# Redesigning an antibody Fv against an Apea-like HEPN domain protein, edit by edit

The target is the Apea-like HEPN domain-containing protein from Rhodoferax sp., possibly one domain of it. The binder is an antibody Fv, a heavy and a light variable domain.

Target sequence: MFDVSTLALSKISAALAPTIDEMFSHFQAKSESEKDRLQLILSRLSQAKRRFQIEDQMLDVGIALEMILLDDNEKDQLSLQFRLRGSWLIGQSSQDRLENWNLLQEIYNARSSVAHTGMLYKNNPLKIQKIREALPKYLNLAESILRKIIVSGTPVWRDLVLGAPADAILLIEGSGQGQPD

Starting Fv, heavy then light: VH: DVQLQESGPSLVKPSQTLSLTCSVTGDSISYYNSSWIRKFPGNRLEYMGYVSLHGSTNYNPSLKSRISITRDTSKNQYYLDLNSVTTEDTATYYCANNQFEYWGQGTLVTVSA VL: DIVLTQSPATLSVTPGNSVSLSCRASQSVGRLLHWYQQKSHESPRLLIKAASIRASGIPSRFSGSGSGTDFTLSINSVETEDFGMYFCQQSFSDNLTFGGGTKLEIK

Residues are numbered sequentially along each chain, so they won't match the usual antibody schemes. All structures and effects here were computed from modelled interfaces; nothing was measured in an experiment.

## The site

The antibody sat on a mostly polar, helical surface of the target. One patch ran from W88 to L103, with a short loop at G91, Q92 and S93. A second ran from K137 to K148, and a third, smaller one included T19 and E22.

In the starting model, the heavy chain covered much of this. D27 formed a salt bridge with target R147, Y31 packed on N140, E143, S144 and R147, and N33 hydrogen-bonded to Q92 and D96. H54 packed on E99, L103 and L141, while E101 paired with K148. On the light chain, D94 hydrogen-bonded around S94 and Q95, L96 packed on Q92 and S93, and L32 packed on W88.

## Trial 1: heavy H54R + heavy F100L

Heavy H54, in CDR-H2, packed on target E99, L103 and L141 and hydrogen-bonded to N100. Heavy F100, in CDR-H3, only came near Q92. The edits put a longer, charged side chain at 54 and a smaller aliphatic one at 100.

The pair was predicted to be very harmful, so the starting design remained the best so far. Neither new residue could be placed reliably in the model, so the contacts don't explain the result or show which edit did the damage.

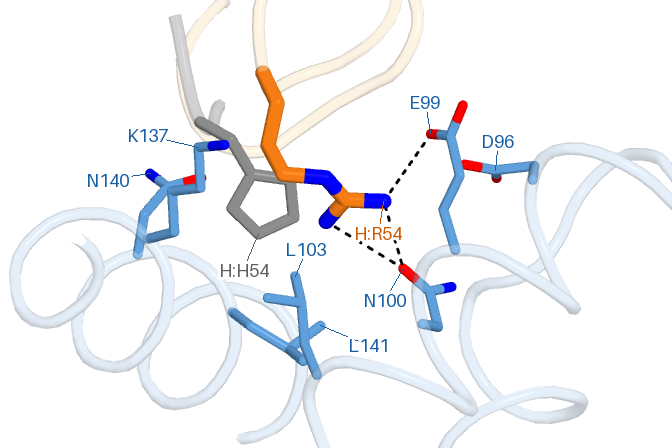
Close-up of heavy H54R, old side chain gray and new one orange, with target residues D96, E99, N100, L103, K137, N140 and L141 in blue. Here and below, any dashes link polar atoms that lie close in one sampled model; the text follows the consensus of the predictions, so the two can differ.

## Trial 2: heavy T57V

Heavy T57, in CDR-H2, reached target Q95 through a hydrogen bond from its backbone. The edit swapped its hydroxyl for a methyl group.

It was predicted to be harmless, with no real gain, and was not carried forward. V57 kept the backbone bond to Q95. That probably explains the tolerance, since this contact doesn't depend on the side chain. A few contacts elsewhere dropped out, including the hydrogen bond from heavy S35 to Q92, without a clear cost.

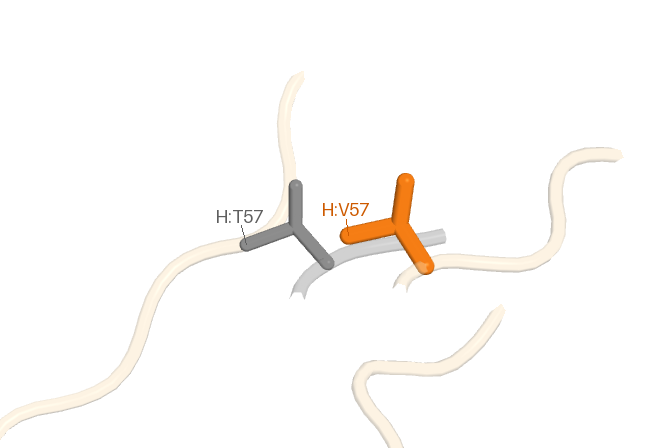
Close-up of heavy T57V, with no target residue close enough to be drawn.

## Trial 3: heavy S30T

Heavy S30, in CDR-H1, made a backbone hydrogen bond to target N140. Threonine keeps the hydroxyl and adds a methyl group.

This edit, too, was predicted to be harmless, and the best design so far stayed as it was. T30 held the backbone bond and added a side-chain hydrogen bond to N140. Meanwhile, heavy N33 lost its packing on Q92 and S35 its hydrogen bond there, which may have offset the addition.

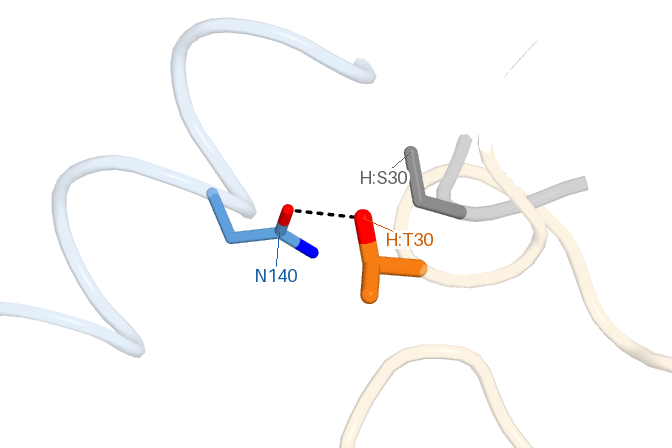
Close-up of heavy S30T beside target residue N140.

## Trial 4: light I53T + light L96F

Light I53, in CDR-L2, had no steady contact with the target. Light L96, in CDR-L3, packed on target Q92 and S93. The edits made position 53 polar and position 96 aromatic.

Together they were predicted to be helpful, and both were carried forward in the new best design. T53 still had no steady contact, while F96 packed on the same two residues as before. The antibody shifted slightly: heavy Y50 gained packing and a hydrogen bond at D96, and light D94 gained packing on S93, though heavy N58 lost its hydrogen bond to Q95. The larger aromatic ring at 96 may have favored this placement, but the pair alone can't prove it.

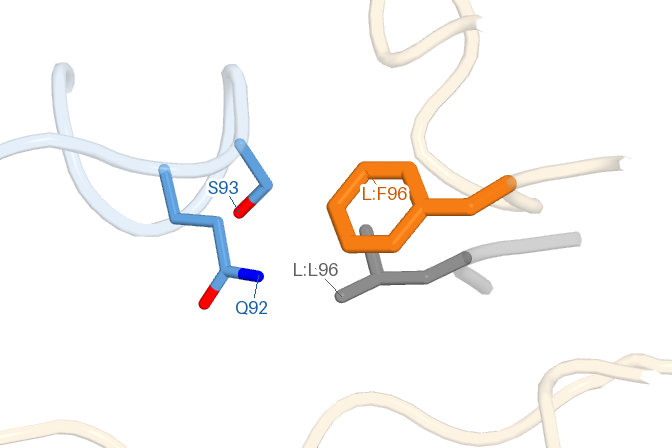
Close-up of light L96F with target residues Q92 and S93.

## Trial 5: heavy H54Y + heavy T57L

Heavy H54 still packed on target E99, L103 and L141 and hydrogen-bonded to N100, and T57 still used its backbone to reach Q95. The edits brought in a larger aromatic ring at 54 and a greasy side chain at 57.

The combination was predicted to be harmless, so neither edit was kept. Y54 preserved the old contacts and added packing on K137, while L57 kept the backbone bond. Heavy Y50 lost its packing on Q92, however. Tyrosine can both pack and hydrogen-bond, which likely let it stand in for histidine.

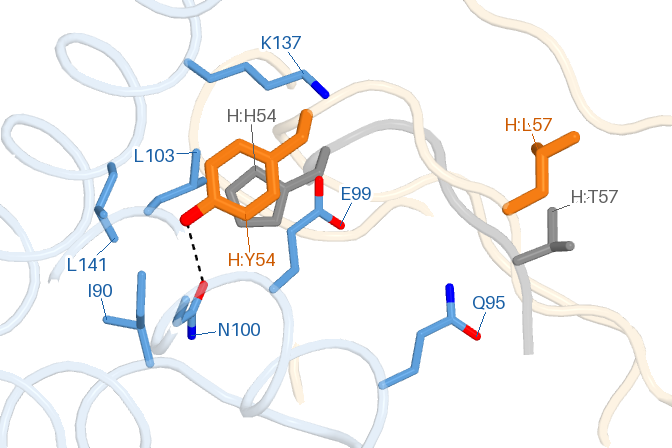
Close-up of heavy H54Y and heavy T57L with target residues I90, Q95, E99, N100, L103, K137 and L141.

## Trial 6: heavy Y50W + light F96V

Heavy Y50, in CDR-H2, packed on target Q92 and D96 and hydrogen-bonded to S93 and D96. Light F96 packed on Q92 and S93. One edit enlarged an aromatic side chain and removed its hydroxyl; the other cut an aromatic ring down to a small aliphatic group.

The pair was predicted to be very harmful, and the best design so far was unchanged. The model gave no dependable placement for either W50 or V96. Losing the tyrosine hydroxyl, the phenylalanine ring or both could be to blame.

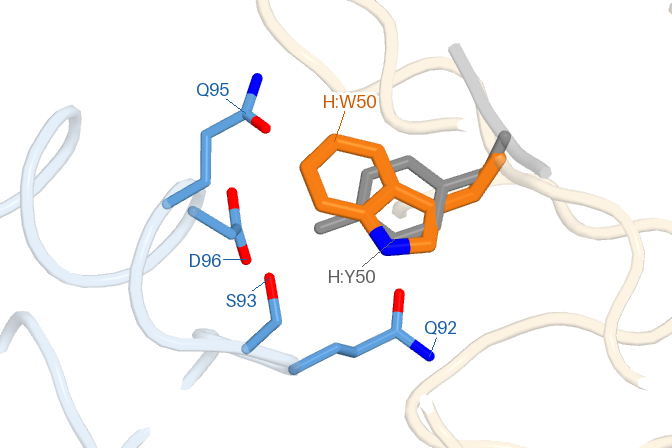
Close-up of heavy Y50W with target residues Q92, S93, Q95 and D96.

## Trial 7: light F96L

This edit tested light position 96 by itself, with T53 still in place. F96 packed on target Q92 and S93, and leucine was the residue found there at the start.

Going back to it was predicted to be harmful, so F96 stayed. L96 touched the same two residues, but the antibody shifted and heavy Y50 lost both its contacts with D96. Heavy S35 and N58 regained hydrogen bonds to Q92 and Q95, evidently without making up the difference. This suggests that the aromatic ring contributed to the gain seen with I53T + L96F.

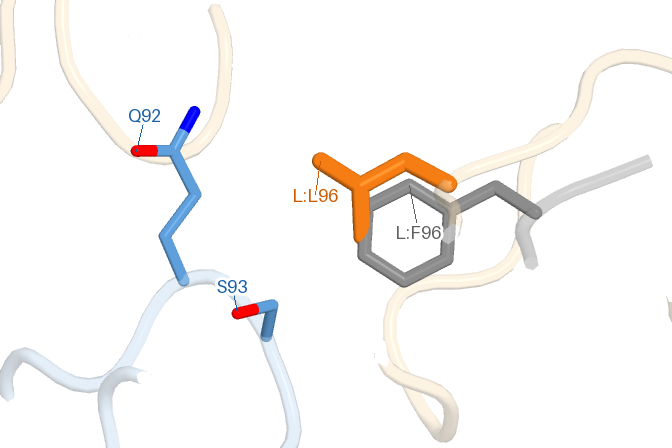
Close-up of light F96L with target residues Q92 and S93.

## Trial 8: heavy D27Y + light D94G

Heavy D27, in CDR-H1, packed on target T19 and formed a salt bridge with R147. Light D94 packed on S93 and S94, and its side chain hydrogen-bonded to S94 and to the backbone of S94 and Q95. The edits replaced one acid with an aromatic residue and the other with no side chain at all.

They were predicted to be very harmful together, and neither was kept. Y27 only came near P18, T19 and E22, and G94 was merely close to S93. The likely reason is the loss of both acidic side chains and their polar contacts, but the two losses can't be weighed separately.

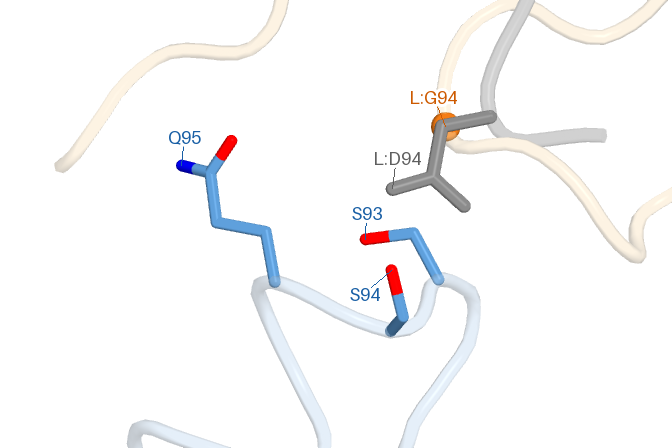
Close-up of light D94G with target residues S93, S94 and Q95.

## Trial 9: heavy N33S + light F96L

Heavy N33, in CDR-H1, hydrogen-bonded to target Q92 and D96, while light F96 packed on Q92 and S93. Both edits led to smaller side chains.

The pair was predicted to be very harmful, and the best design so far stood. S33 packed on Q92 but lost both hydrogen bonds, and L96 kept only S93. Since F96L alone had been less damaging, N33S probably added harm of its own, perhaps because serine's shorter side chain reaches less far.

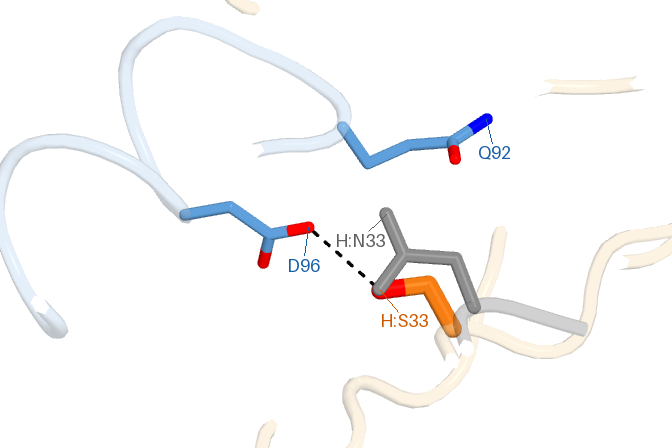
Close-up of heavy N33S with target residues Q92 and D96.

## Trial 10: heavy Y31G + light D94Q

Heavy Y31, in CDR-H1, packed on target N140, E143, S144 and R147, with a backbone hydrogen bond to S144. Light D94 held its polar contacts with S94 and Q95. The edits removed the first side chain and made the second longer and neutral.

This combination was predicted to be very harmful and was dropped. Neither G31 nor Q94 had a reliable placement. Glycine cannot replace the packing of a tyrosine ring, which may be part of the reason, but the role of Q94 remains unresolved.

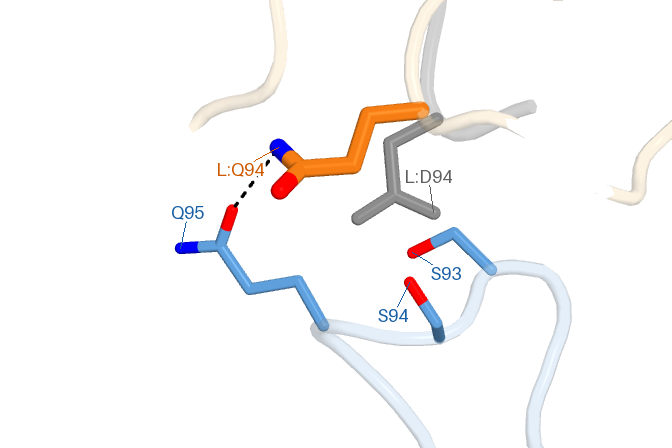
Close-up of light D94Q with target residues S93, S94 and Q95.

## Trial 11: heavy Q99F

Heavy Q99, in CDR-H3, lay near target G91, Q92 and K148 without engaging them firmly. The edit exchanged its polar side chain for an aromatic one.

It was predicted to be helpful, and F99 was carried forward in the new best design. F99 packed on I90, G91 and Q92 and made a backbone hydrogen bond to Q92. Heavy E101 also gained a salt bridge with K148, while Y50 lost its packing on Q92. A plausible reason is that the hydrophobic ring used this surface better than glutamine did.

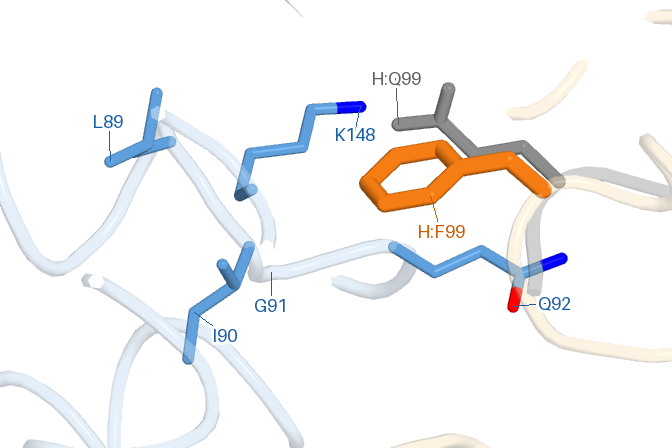
Close-up of heavy Q99F with target residues L89, I90, G91, Q92 and K148.

## Trial 12: heavy S56T

Heavy S56, in CDR-H2, hydrogen-bonded to target E99. Threonine offers the same hydroxyl with an extra methyl group.

The edit was predicted to be harmless, and S56 was retained. T56 kept the bond to E99, which fits the shared hydroxyl. The antibody shifted a little, and light R31 lost its hydrogen bond to the backbone of G163.

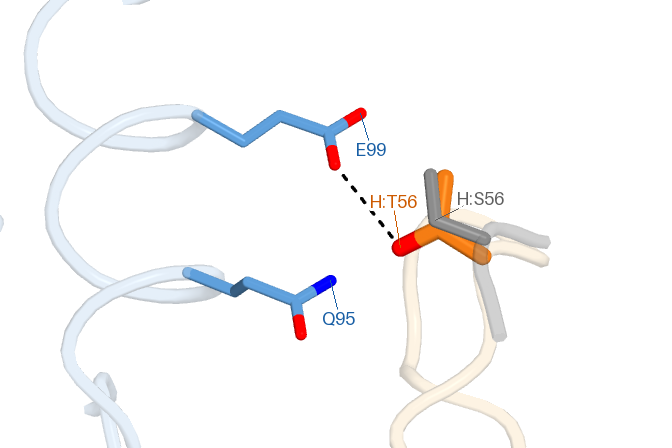
Close-up of heavy S56T with target residues Q95 and E99.

## Trial 13: heavy G26D + heavy S56T

Heavy G26, in CDR-H1, was close to target T19 and E22 but made no firm contact. S56 again hydrogen-bonded to E99. This trial added an acidic side chain at 26 to the S56T edit.

The pair was predicted to be harmless, and the best design so far did not change. T56 held on to E99. D26 was only close to E22, another acid, so it had little chance of a favorable charge contact. Heavy D1 lost its backbone hydrogen bond to E22.

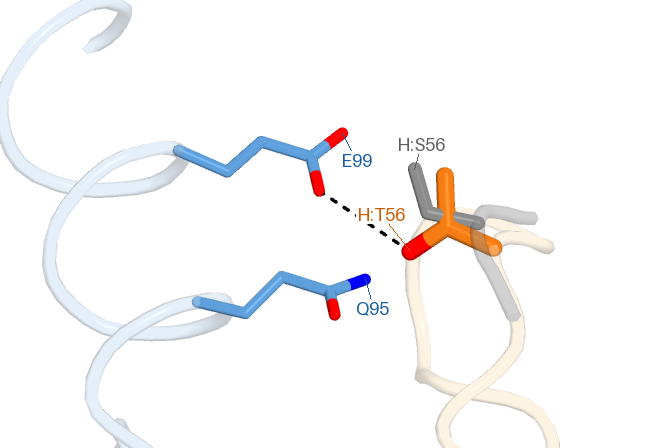
Close-up of heavy S56T, as combined with G26D, with target residues Q95 and E99.

## Trial 14: light R31F + light F96L

Light R31, in CDR-L1, packed on target G163 and hydrogen-bonded to its backbone. Light F96 packed on Q92 and S93. The edits made position 31 aromatic and uncharged, and position 96 aliphatic.

They were predicted to be very harmful together, and neither was adopted. F31 packed on G163 and A164 but could not replace arginine's hydrogen bond, and the heavy E101 salt bridge with K148 disappeared. F96L alone had been less damaging in an earlier background, so R31F probably contributed.

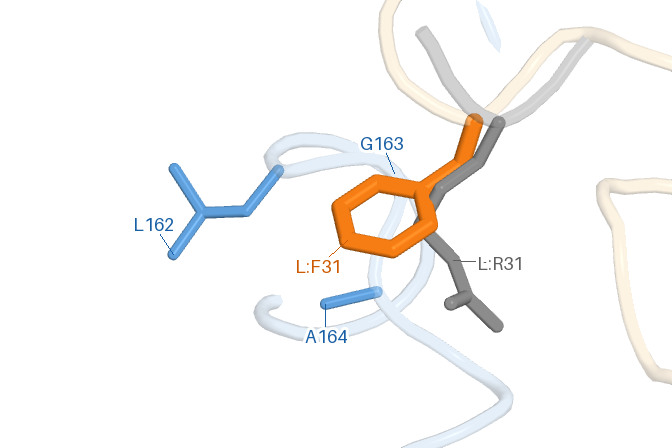
Close-up of light R31F with target residues L162, G163 and A164.

## The final design

The overall best design was the one reached with heavy Q99F, which also carried light I53T and light L96F. Together, these three edits were predicted to be very helpful compared with the start.

Final Fv, heavy then light: VH: DVQLQESGPSLVKPSQTLSLTCSVTGDSISYYNSSWIRKFPGNRLEYMGYVSLHGSTNYNPSLKSRISITRDTSKNQYYLDLNSVTTEDTATYYCANNFFEYWGQGTLVTVSA VL: DIVLTQSPATLSVTPGNSVSLSCRASQSVGRLLHWYQQKSHESPRLLIKAASTRASGIPSRFSGSGSGTDFTLSINSVETEDFGMYFCQQSFSDNFTFGGGTKLEIK

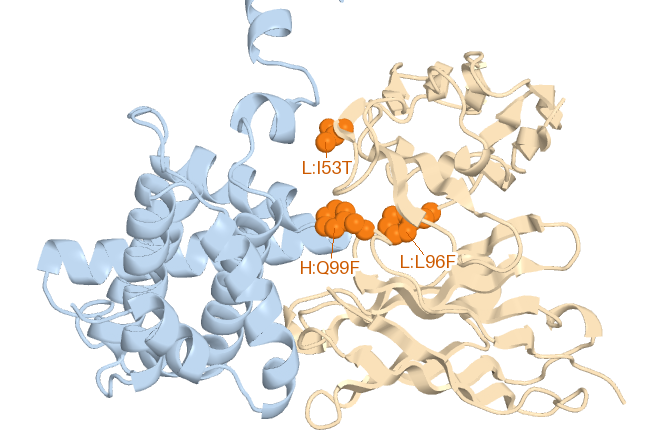
The whole final complex, target pale blue and binder pale orange, with the side chains that differ from the start as orange spheres.

## What this target wants from a binder

The predictions favored aromatic side chains around the Q92 loop. Phenylalanine at light 96 outperformed leucine, and phenylalanine at heavy 99 outperformed glutamine. Tyrosine at heavy 50 suited S93 and D96, though its replacement by tryptophan was tested only alongside another edit.

Around that loop, the predictions favored polar groups matched to the target. Asparagine at heavy 33 served Q92 and D96, and serine probably fell short. Aspartate at light 94 suited S94 and Q95; glycine and glutamine both appeared in very harmful pairs, so caution is sensible there. Acids at heavy 27 and 101 faced R147 and K148, while arginine at light 31 looked better than phenylalanine beside G163. Tyrosine at heavy 31 covered the N140 to R147 stretch, and losing it is best avoided, although its removal was never tested alone.

Other positions looked more forgiving. Heavy 30 and 56 accepted serine or threonine, and heavy 57 tolerated valine, and leucine in a pair, while its backbone held Q95. Heavy 54 accepted tyrosine in that same pair; arginine there is a risk, but its harm was never separated from that of F100L.